Engineering a nanobody against flagellar FliJ

The target is the flagellar FliJ protein of Acidithiobacillus thiooxidans: MAYLLSGDPHLERYFQAYRSTAEALAEAKSRRVRFEEARKIKKARLMARAEAELQLGAVQKQERYAYSHAEYQELVDFLEQAVKEETRLYWELECLRAEFEAWRSLQASQRYEKQAYGVPPTGDSSPSPAPSTTKRAKADLLL

The starting nanobody, numbered sequentially like the target, is: EVQLVESGGGLVQAGGSLRLSCVASGISLEGGLLAWYRQPPGNERDWVATIHDDILIYADSVKGRFTVSRDNAKNTLYLQMNSLEPEDTATYYCWDNRAKIWGQGTLVTVSS

Computed backbone of the complex, before any changes:
Amino acid sequence: MAYLLSGDPHLERYFQAYRSTAEALAEAKSRRVRFEEARKIKKARLMARAEAELQLGAVQKQERYAYSHAEYQELVDFLEQAVKEETRLYWELECLRAEFEAWRSLQASQRYEKQAYGVPPTGDSSPSPAPSTTKRAKADLLL
Amino acid sequence: EVQLVESGGGLVQAGGSLRLSCVASGISLEGGLLAWYRQPPGNERDWVATIHDDILIYADSVKGRFTVSRDNAKNTLYLQMNSLEPEDTATYYCWDNRAKIWGQGTLVTVSS
Repeated sequence: MAYLLSGDPHLERYFQAYRSTAEALAEAKSRRVRFEEARKIKKARLMARAEAELQLGAVQKQERYAYSHAEYQELVDFLEQAVKEETRLYWELECLRAEFEAWRSLQASQRYEKQAYGVPPTGDSSPSPAPSTTKRAKADLLL
Repeated sequence: EVQLVESGGGLVQAGGSLRLSCVASGISLEGGLLAWYRQPPGNERDWVATIHDDILIYADSVKGRFTVSRDNAKNTLYLQMNSLEPEDTATYYCWDNRAKIWGQGTLVTVSS
């Protein structure tokens, strides 16, 4: 079970932040995919409108109409925000992983120092604090 | 002046329903990309649903329970919320992507 390395408050905070960020990333990926599909649907509908209302029979003319349309651009803008949020959460998760590895390395270094010199580890043996878990707010960045 | 005004929030029991309204003035909602967001107490704003023409997109947490719609004649965006859960408690905001504006919000409280 992924819970628990219990008894260490810093590890509990790390894994809570990790799980929270992973859940937010999954939602951001789902959101991006849905807007990609919405963009495709909008393009197809604009091409059909170009044919029916403007008598544009050639596919290339229909595509130029669709791609230049303000309605298409609005979805592109929303999709860009969705991609930015997904990317931010991906790298936030990578940063959490890197912070954990740095903490592990510091703990090992402090144990080596204690063995070699019989001196208590330098500084606080606790890791750096776990990141905040307020990642749900990331949805505001998607609009 | 361009303005969005949300209404329809209130206190409701779990399992109940509410319909939120967002009335626009100074701008037409027709043809635009519109969205609902919500901000649970002590948390940041979460996306709920988007409507663009007849393309409707929902967050996973509300899919099947919430329905977004627009009445162009009344220049009003709606959010029909069914099967409400305590986790739906939040201040609900509408967003107009064209004007880049928010409404002031309407509070929905769902009691267990």

Every structure and every effect on binding described here is computed, not measured.

1. As a result of Asp53Lys + Asn97Tyr, much predicted affinity toward the target is lost. In the starting binder, Asp53 in CDR2 forms a salt bridge with target Lys42 while lying near the like charge of target Glu71, and Asn97 in CDR3 rests against target Phe78. The variant cannot be placed reliably, so its contacts are unknown. The new lysine may repel Lys42, or the tyrosine may crowd Phe78.

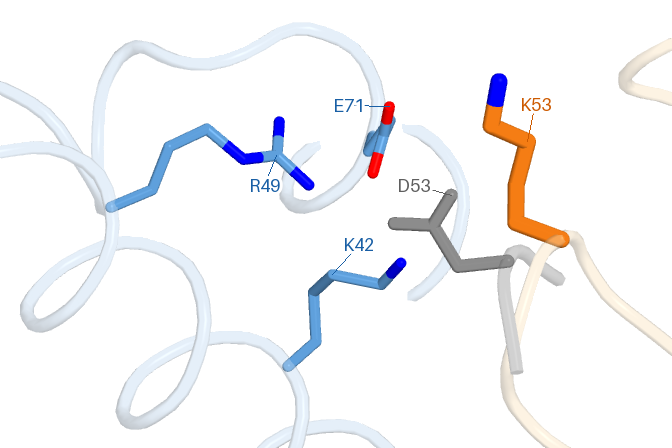
Asp53Lys is shown with the old side chain in gray, the new one in orange, and target Lys42, Arg49 and Glu71 in blue. These views use one predicted model apiece and draw its polar contacts as dashes; the discussion ignores those that don't recur across predictions.

2. Against the target, Gly31Tyr + Ile55Asp + Asn97Ile makes for a far worse predicted binder. Binder Gly31 in CDR1 only grazes target Glu71 and Glu74, whereas Ile55 in CDR2 lies against target Ala38, Ile41 and Lys42. No dependable pose emerges for the variant. Placing a carboxylate against that largely aliphatic patch is plausibly costly, although the other two mutations may contribute.

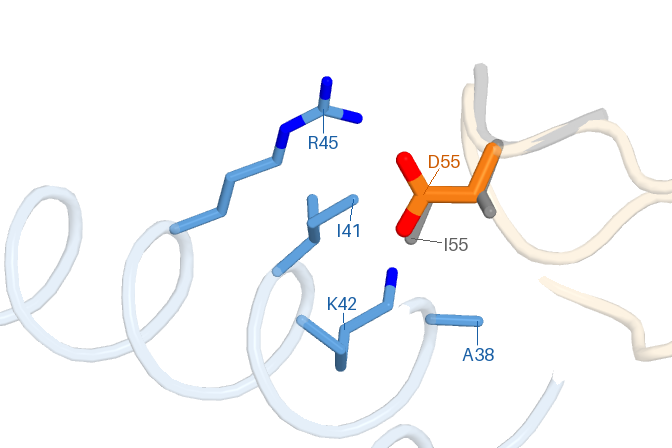
Ile55Asp is overlaid on the earlier pose, beside target Ala38, Ile41, Lys42 and Arg45.

3. With Leu33Phe + His52Asp + Arg98Lys in place, predicted binding falls steeply. Binder Leu33 in CDR1 packs against target Glu74, Leu75 and Phe78 and makes a backbone hydrogen bond with Glu74. His52 in CDR2 touches target Lys42, Glu71 and Leu75 and hydrogen-bonds to Glu74, which also forms a salt bridge with Arg98 in CDR3. The new contacts are uncertain, but an aspartate near two glutamates invites repulsion, and phenylalanine may not fit where leucine does.

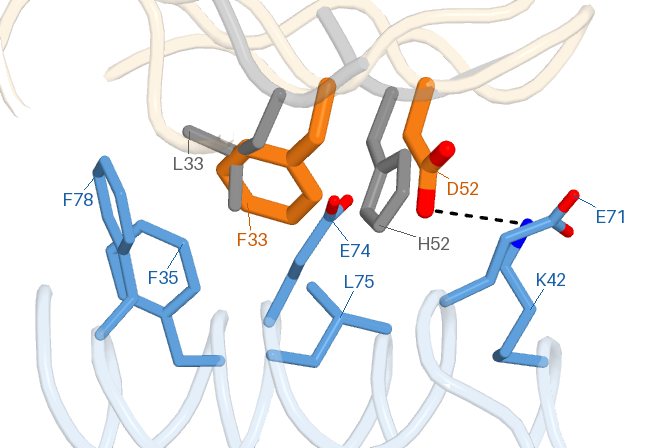
Leu33Phe + His52Asp appears with target Lys42, Glu71, Glu74, Leu75 and Phe78.

4. As a result of Leu33Tyr + Ile55Asp + Asn97Arg, computed affinity drops far below that of the running best. The mutations alter two aliphatic contacts and put a long, charged side chain where binder Asn97 meets target Phe78. Without a trustworthy model of the complex, their effects cannot be separated.

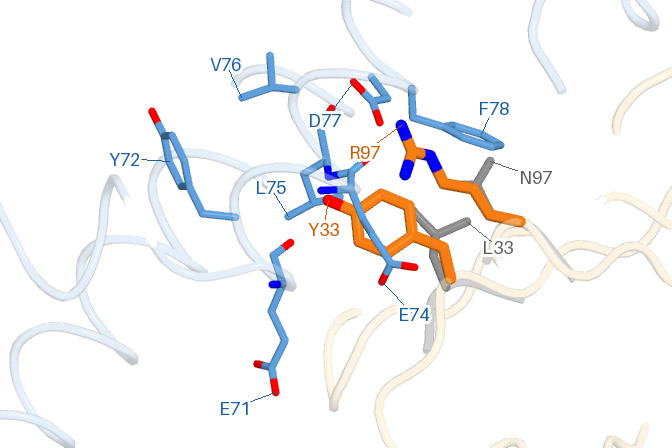
Leu33Tyr + Asn97Arg is overlaid on the earlier pose, near target Glu74, Leu75, Asp77 and Phe78.

5. Leu33Tyr alone makes for a much worse predicted binder. This single mutation is enough to leave the nanobody without a well-defined position on the target. The likely reason is that the space beside target Glu74, Leu75 and Phe78 accommodates a branched aliphatic side chain better than a longer, rigid ring.

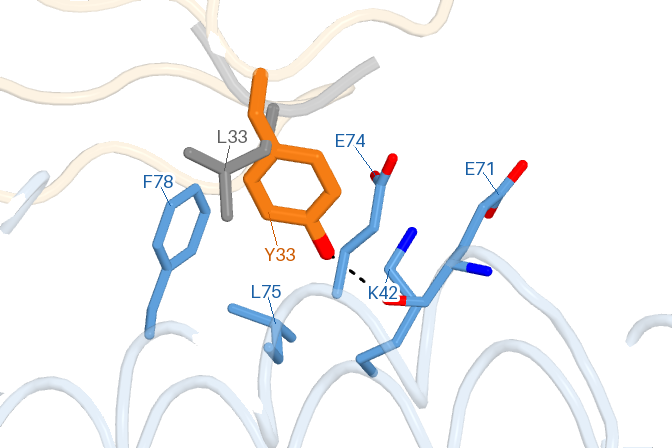
Leu33Tyr is shown among target Lys42, Glu71, Glu74, Leu75 and Phe78.

6. With Leu33Phe + Tyr58Leu + Asn97Asp in place, modelled binding falls sharply, and the starting design remains the running best. Binder Tyr58 in CDR2 meets target Arg34 through a backbone hydrogen bond, which need not depend on its ring. The variant has no reliable pose, but suspicion falls more readily on another aromatic residue at position 33, or on the new charge beside target Phe78.

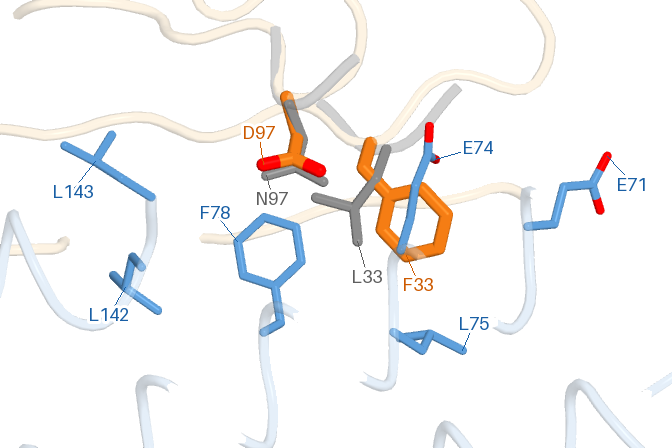
Leu33Phe + Asn97Asp appears with target Glu71, Glu74, Leu75 and Phe78.

7. As a result of Asp53Asn + Arg98Lys, predicted affinity is gained, and both mutations enter the running best. Binder position 53 gives up its salt bridge with target Lys42, but its neutral amide now hydrogen-bonds to target Glu71, formerly a like-charged neighbor. At binder position 98, a backbone hydrogen bond replaces the salt bridge with target Glu74. Elsewhere, binder Asp54 adds packing and a backbone hydrogen bond with target Arg45, and binder Asn97 gains a hydrogen bond to target Asp77. Relieved repulsion and these new contacts may outweigh the lost ion pairs, though neither mutation can be credited alone.

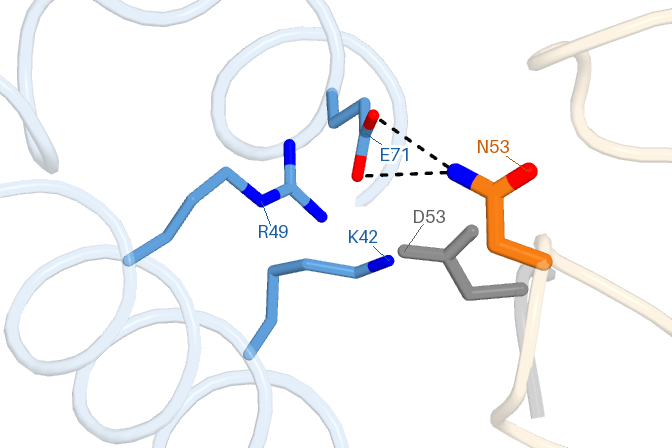
Asp53Asn is shown beside target Lys42, Arg49 and Glu71.

8. Against the target, Ala35Ser + Asp54Glu + Ile57Gly is predicted to make a far worse binder. Binder Ala35 in CDR1 has no steady target contact. In CDR2, Asp54 forms a salt bridge with target Arg45, and Ile57 lies against target Arg34 and Phe35. The variant's placement is uncertain. Glycine removes a packing side chain and may loosen the backbone, while glutamate keeps the charge but may reach too far.

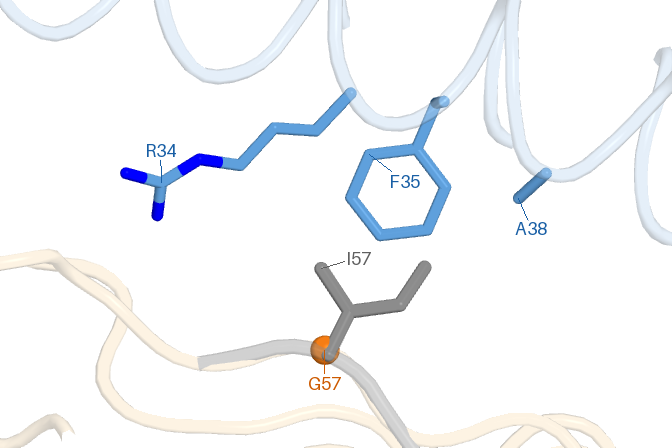
Ile57Gly is overlaid on the earlier pose, beside target Arg34, Phe35 and Ala38.

9. With Ile55Thr in place, predicted binding falls a long way. In the running best, this CDR2 isoleucine contacts target Ile41 and Lys42, whereas the threonine variant finds no convincing pose. Threonine preserves the branching but is smaller and carries a hydroxyl, which suggests that the site depends on nonpolar bulk.

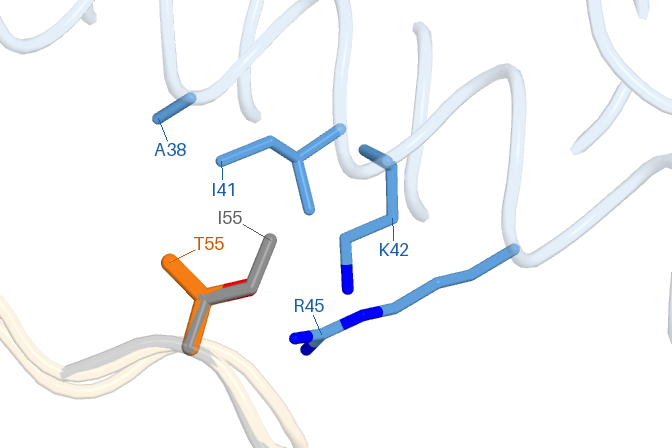
Ile55Thr is overlaid on the earlier pose, near target Ala38, Ile41, Lys42 and Arg45.

10. As a result of His52Arg, a large share of the computed affinity is lost. Binder His52 sits against target Lys42, Glu71 and Leu75, and the arginine's contacts cannot be assigned. Although the nearby glutamate might seem to welcome a positive charge, arginine may be too long for the space or be repelled by Lys42.

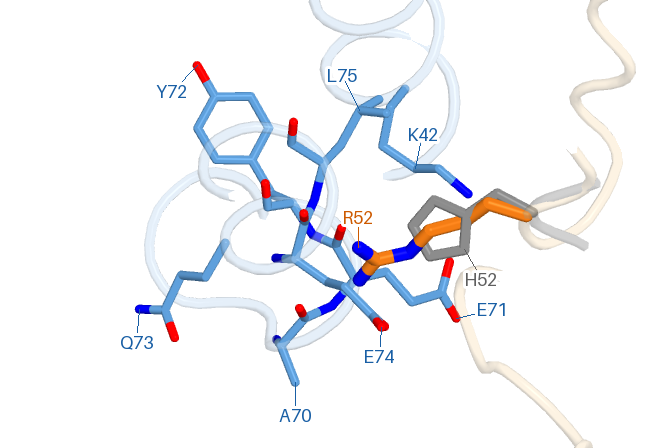
His52Arg is overlaid on the earlier pose, among target Lys42, Glu71, Glu74 and Leu75.

11. Against the target, Ile55Leu makes for a better predicted binder and is carried forward. The CDR2 side chain exchanges its contacts with target Ile41 and Lys42 for packing against target Leu75, and binder framework residue Asn43 gains a hydrogen bond to target Ser20. Leucine keeps the nonpolar bulk that threonine lacks while moving the branch outward, which may let it settle more comfortably against the target helices.

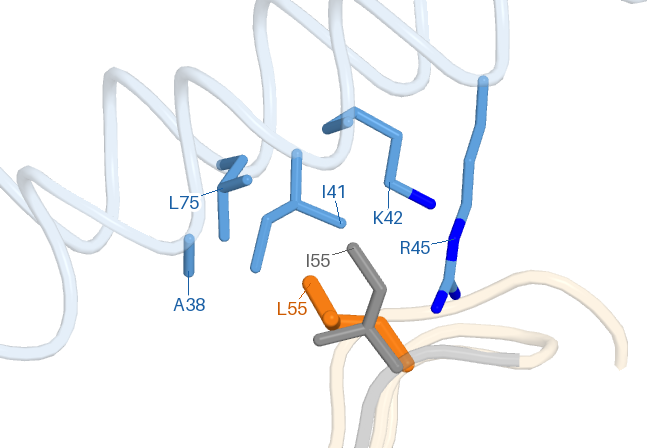
Ile55Leu is shown with target Ala38, Ile41, Lys42, Arg45 and Leu75.

12. With Leu33Phe + Asp54Val in place, expected binding falls heavily. Valine cannot reproduce the salt bridge between binder Asp54 and target Arg45, and phenylalanine again puts a ring where binder Leu33 meets target Leu75 and Phe78. Either change could explain why no credible complex is obtained.

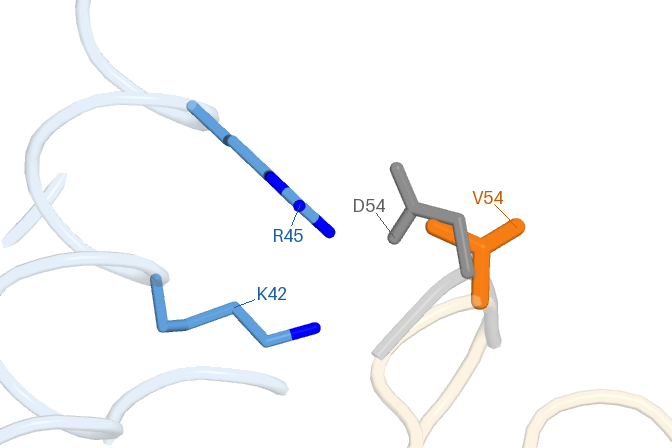
Asp54Val is overlaid on the earlier pose, beside target Lys42 and Arg45.

13. As a result of Leu33Gln, predicted affinity is greatly reduced. The leucine's contacts with target Glu74, Leu75 and Phe78 give way to an unresolved interface. Glutamine is near leucine in size but polar, so together with Leu33Tyr this result suggests that both shape and hydrophobicity matter here.

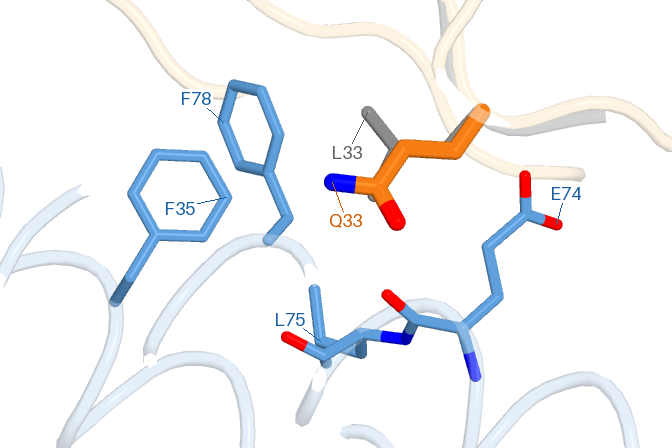
Leu33Gln is overlaid on the earlier pose, among target Phe35, Glu74, Leu75 and Phe78.

14. Ala59Asp makes for a far worse binder in the prediction. Binder Ala59 in CDR2 merely brushes target Arg34, and the variant has no settled pose, so the contacts do not explain the loss. One possibility is that a second carboxylate disturbs neighboring binder Asp60, which already pairs with Arg34.

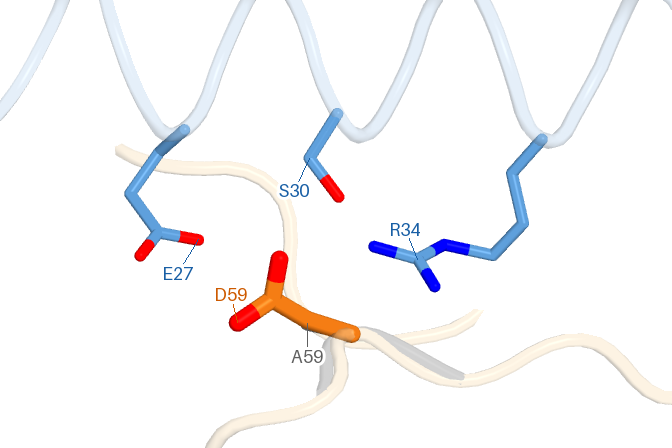
Ala59Asp is overlaid on the earlier pose, near target Glu27, Ser30 and Arg34.

15. With His52Ser + Tyr58Ala + Trp95Tyr in place, predicted binding rises, and all three mutations are kept. Where binder His52 leans on target Lys42 and Glu71, serine makes side-chain and backbone hydrogen bonds with Lys42. Binder Ala58 retains the backbone hydrogen bond with target Arg34. In CDR3, Trp95 only skims target Phe78 and Gln81, whereas Tyr95 packs against Phe78, as binder Tyr37 and Thr50 now also do. Binder Asn53 adds packing against target Glu71, while the bond from binder Asn43 to target Ser20 disappears. Smaller side chains may allow a closer fit, but their individual contributions are unknown.

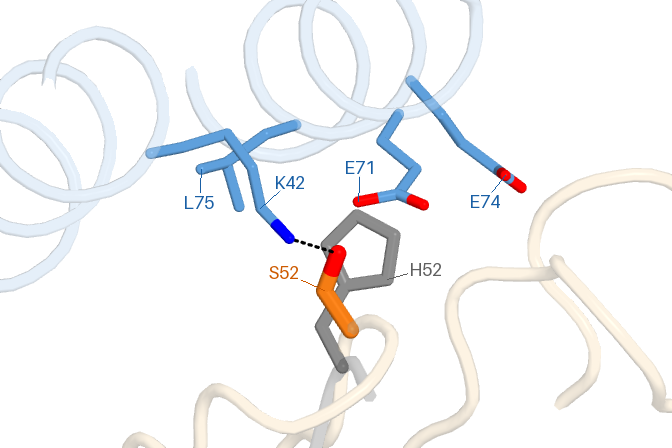
His52Ser is shown beside target Lys42, Glu71, Glu74 and Leu75.

The best design overall carries His52Ser + Asp53Asn + Ile55Leu + Tyr58Ala + Trp95Tyr + Arg98Lys. It is predicted to bind far better than the starting nanobody, with a confidently modelled interface.

Its sequence is: EVQLVESGGGLVQAGGSLRLSCVASGISLEGGLLAWYRQPPGNERDWVATISNDLLIAADSVKGRFTVSRDNAKNTLYLQMNSLEPEDTATYYCYDNKAKIWGQGTLVTVSS

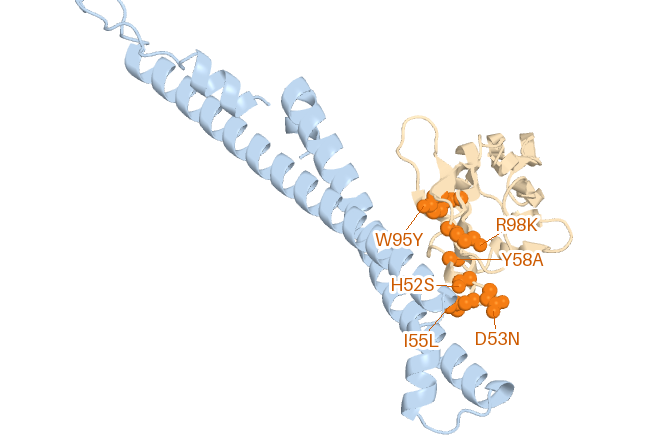
The final complex shows the target in pale blue and the binder in pale orange, with side chains that differ from the start as orange spheres.

The predictions favor a binder that covers the nonpolar surface of the FliJ helices with closely fitting side chains. Binder position 33 prefers leucine against target Leu75 and Phe78, and binder Tyr37, Trp47, Thr50, Tyr95 and Asn97 complete the packing around Phe78. Position 55 also prefers leucine, which in the final model lies against target Ala38, Ile41 and Lys42, so its earlier contact with Leu75 seems inessential. Binder Ile57 covers target Arg34, Phe35 and Ala38.

Around this core, the favored design pairs binder Asp54 and Asp60 with target Arg45 and Arg34, respectively, and uses binder Asn97 to hydrogen-bond with target Glu74, Asp77 and Gln81. Where target Lys42 and Glu71 bring opposite charges together, small neutral polar residues appear to suit binder positions 52 and 53, although that evidence comes from combined mutations.

The predictions most directly disfavor tyrosine or glutamine at binder position 33, arginine at 52, threonine at 55 and aspartate at 59. Phenylalanine at 33, aspartate at 55, glycine at 57 and replacements of Asp54 or Asn97 also call for caution, though each fares poorly in the company of other mutations and is never tested alone.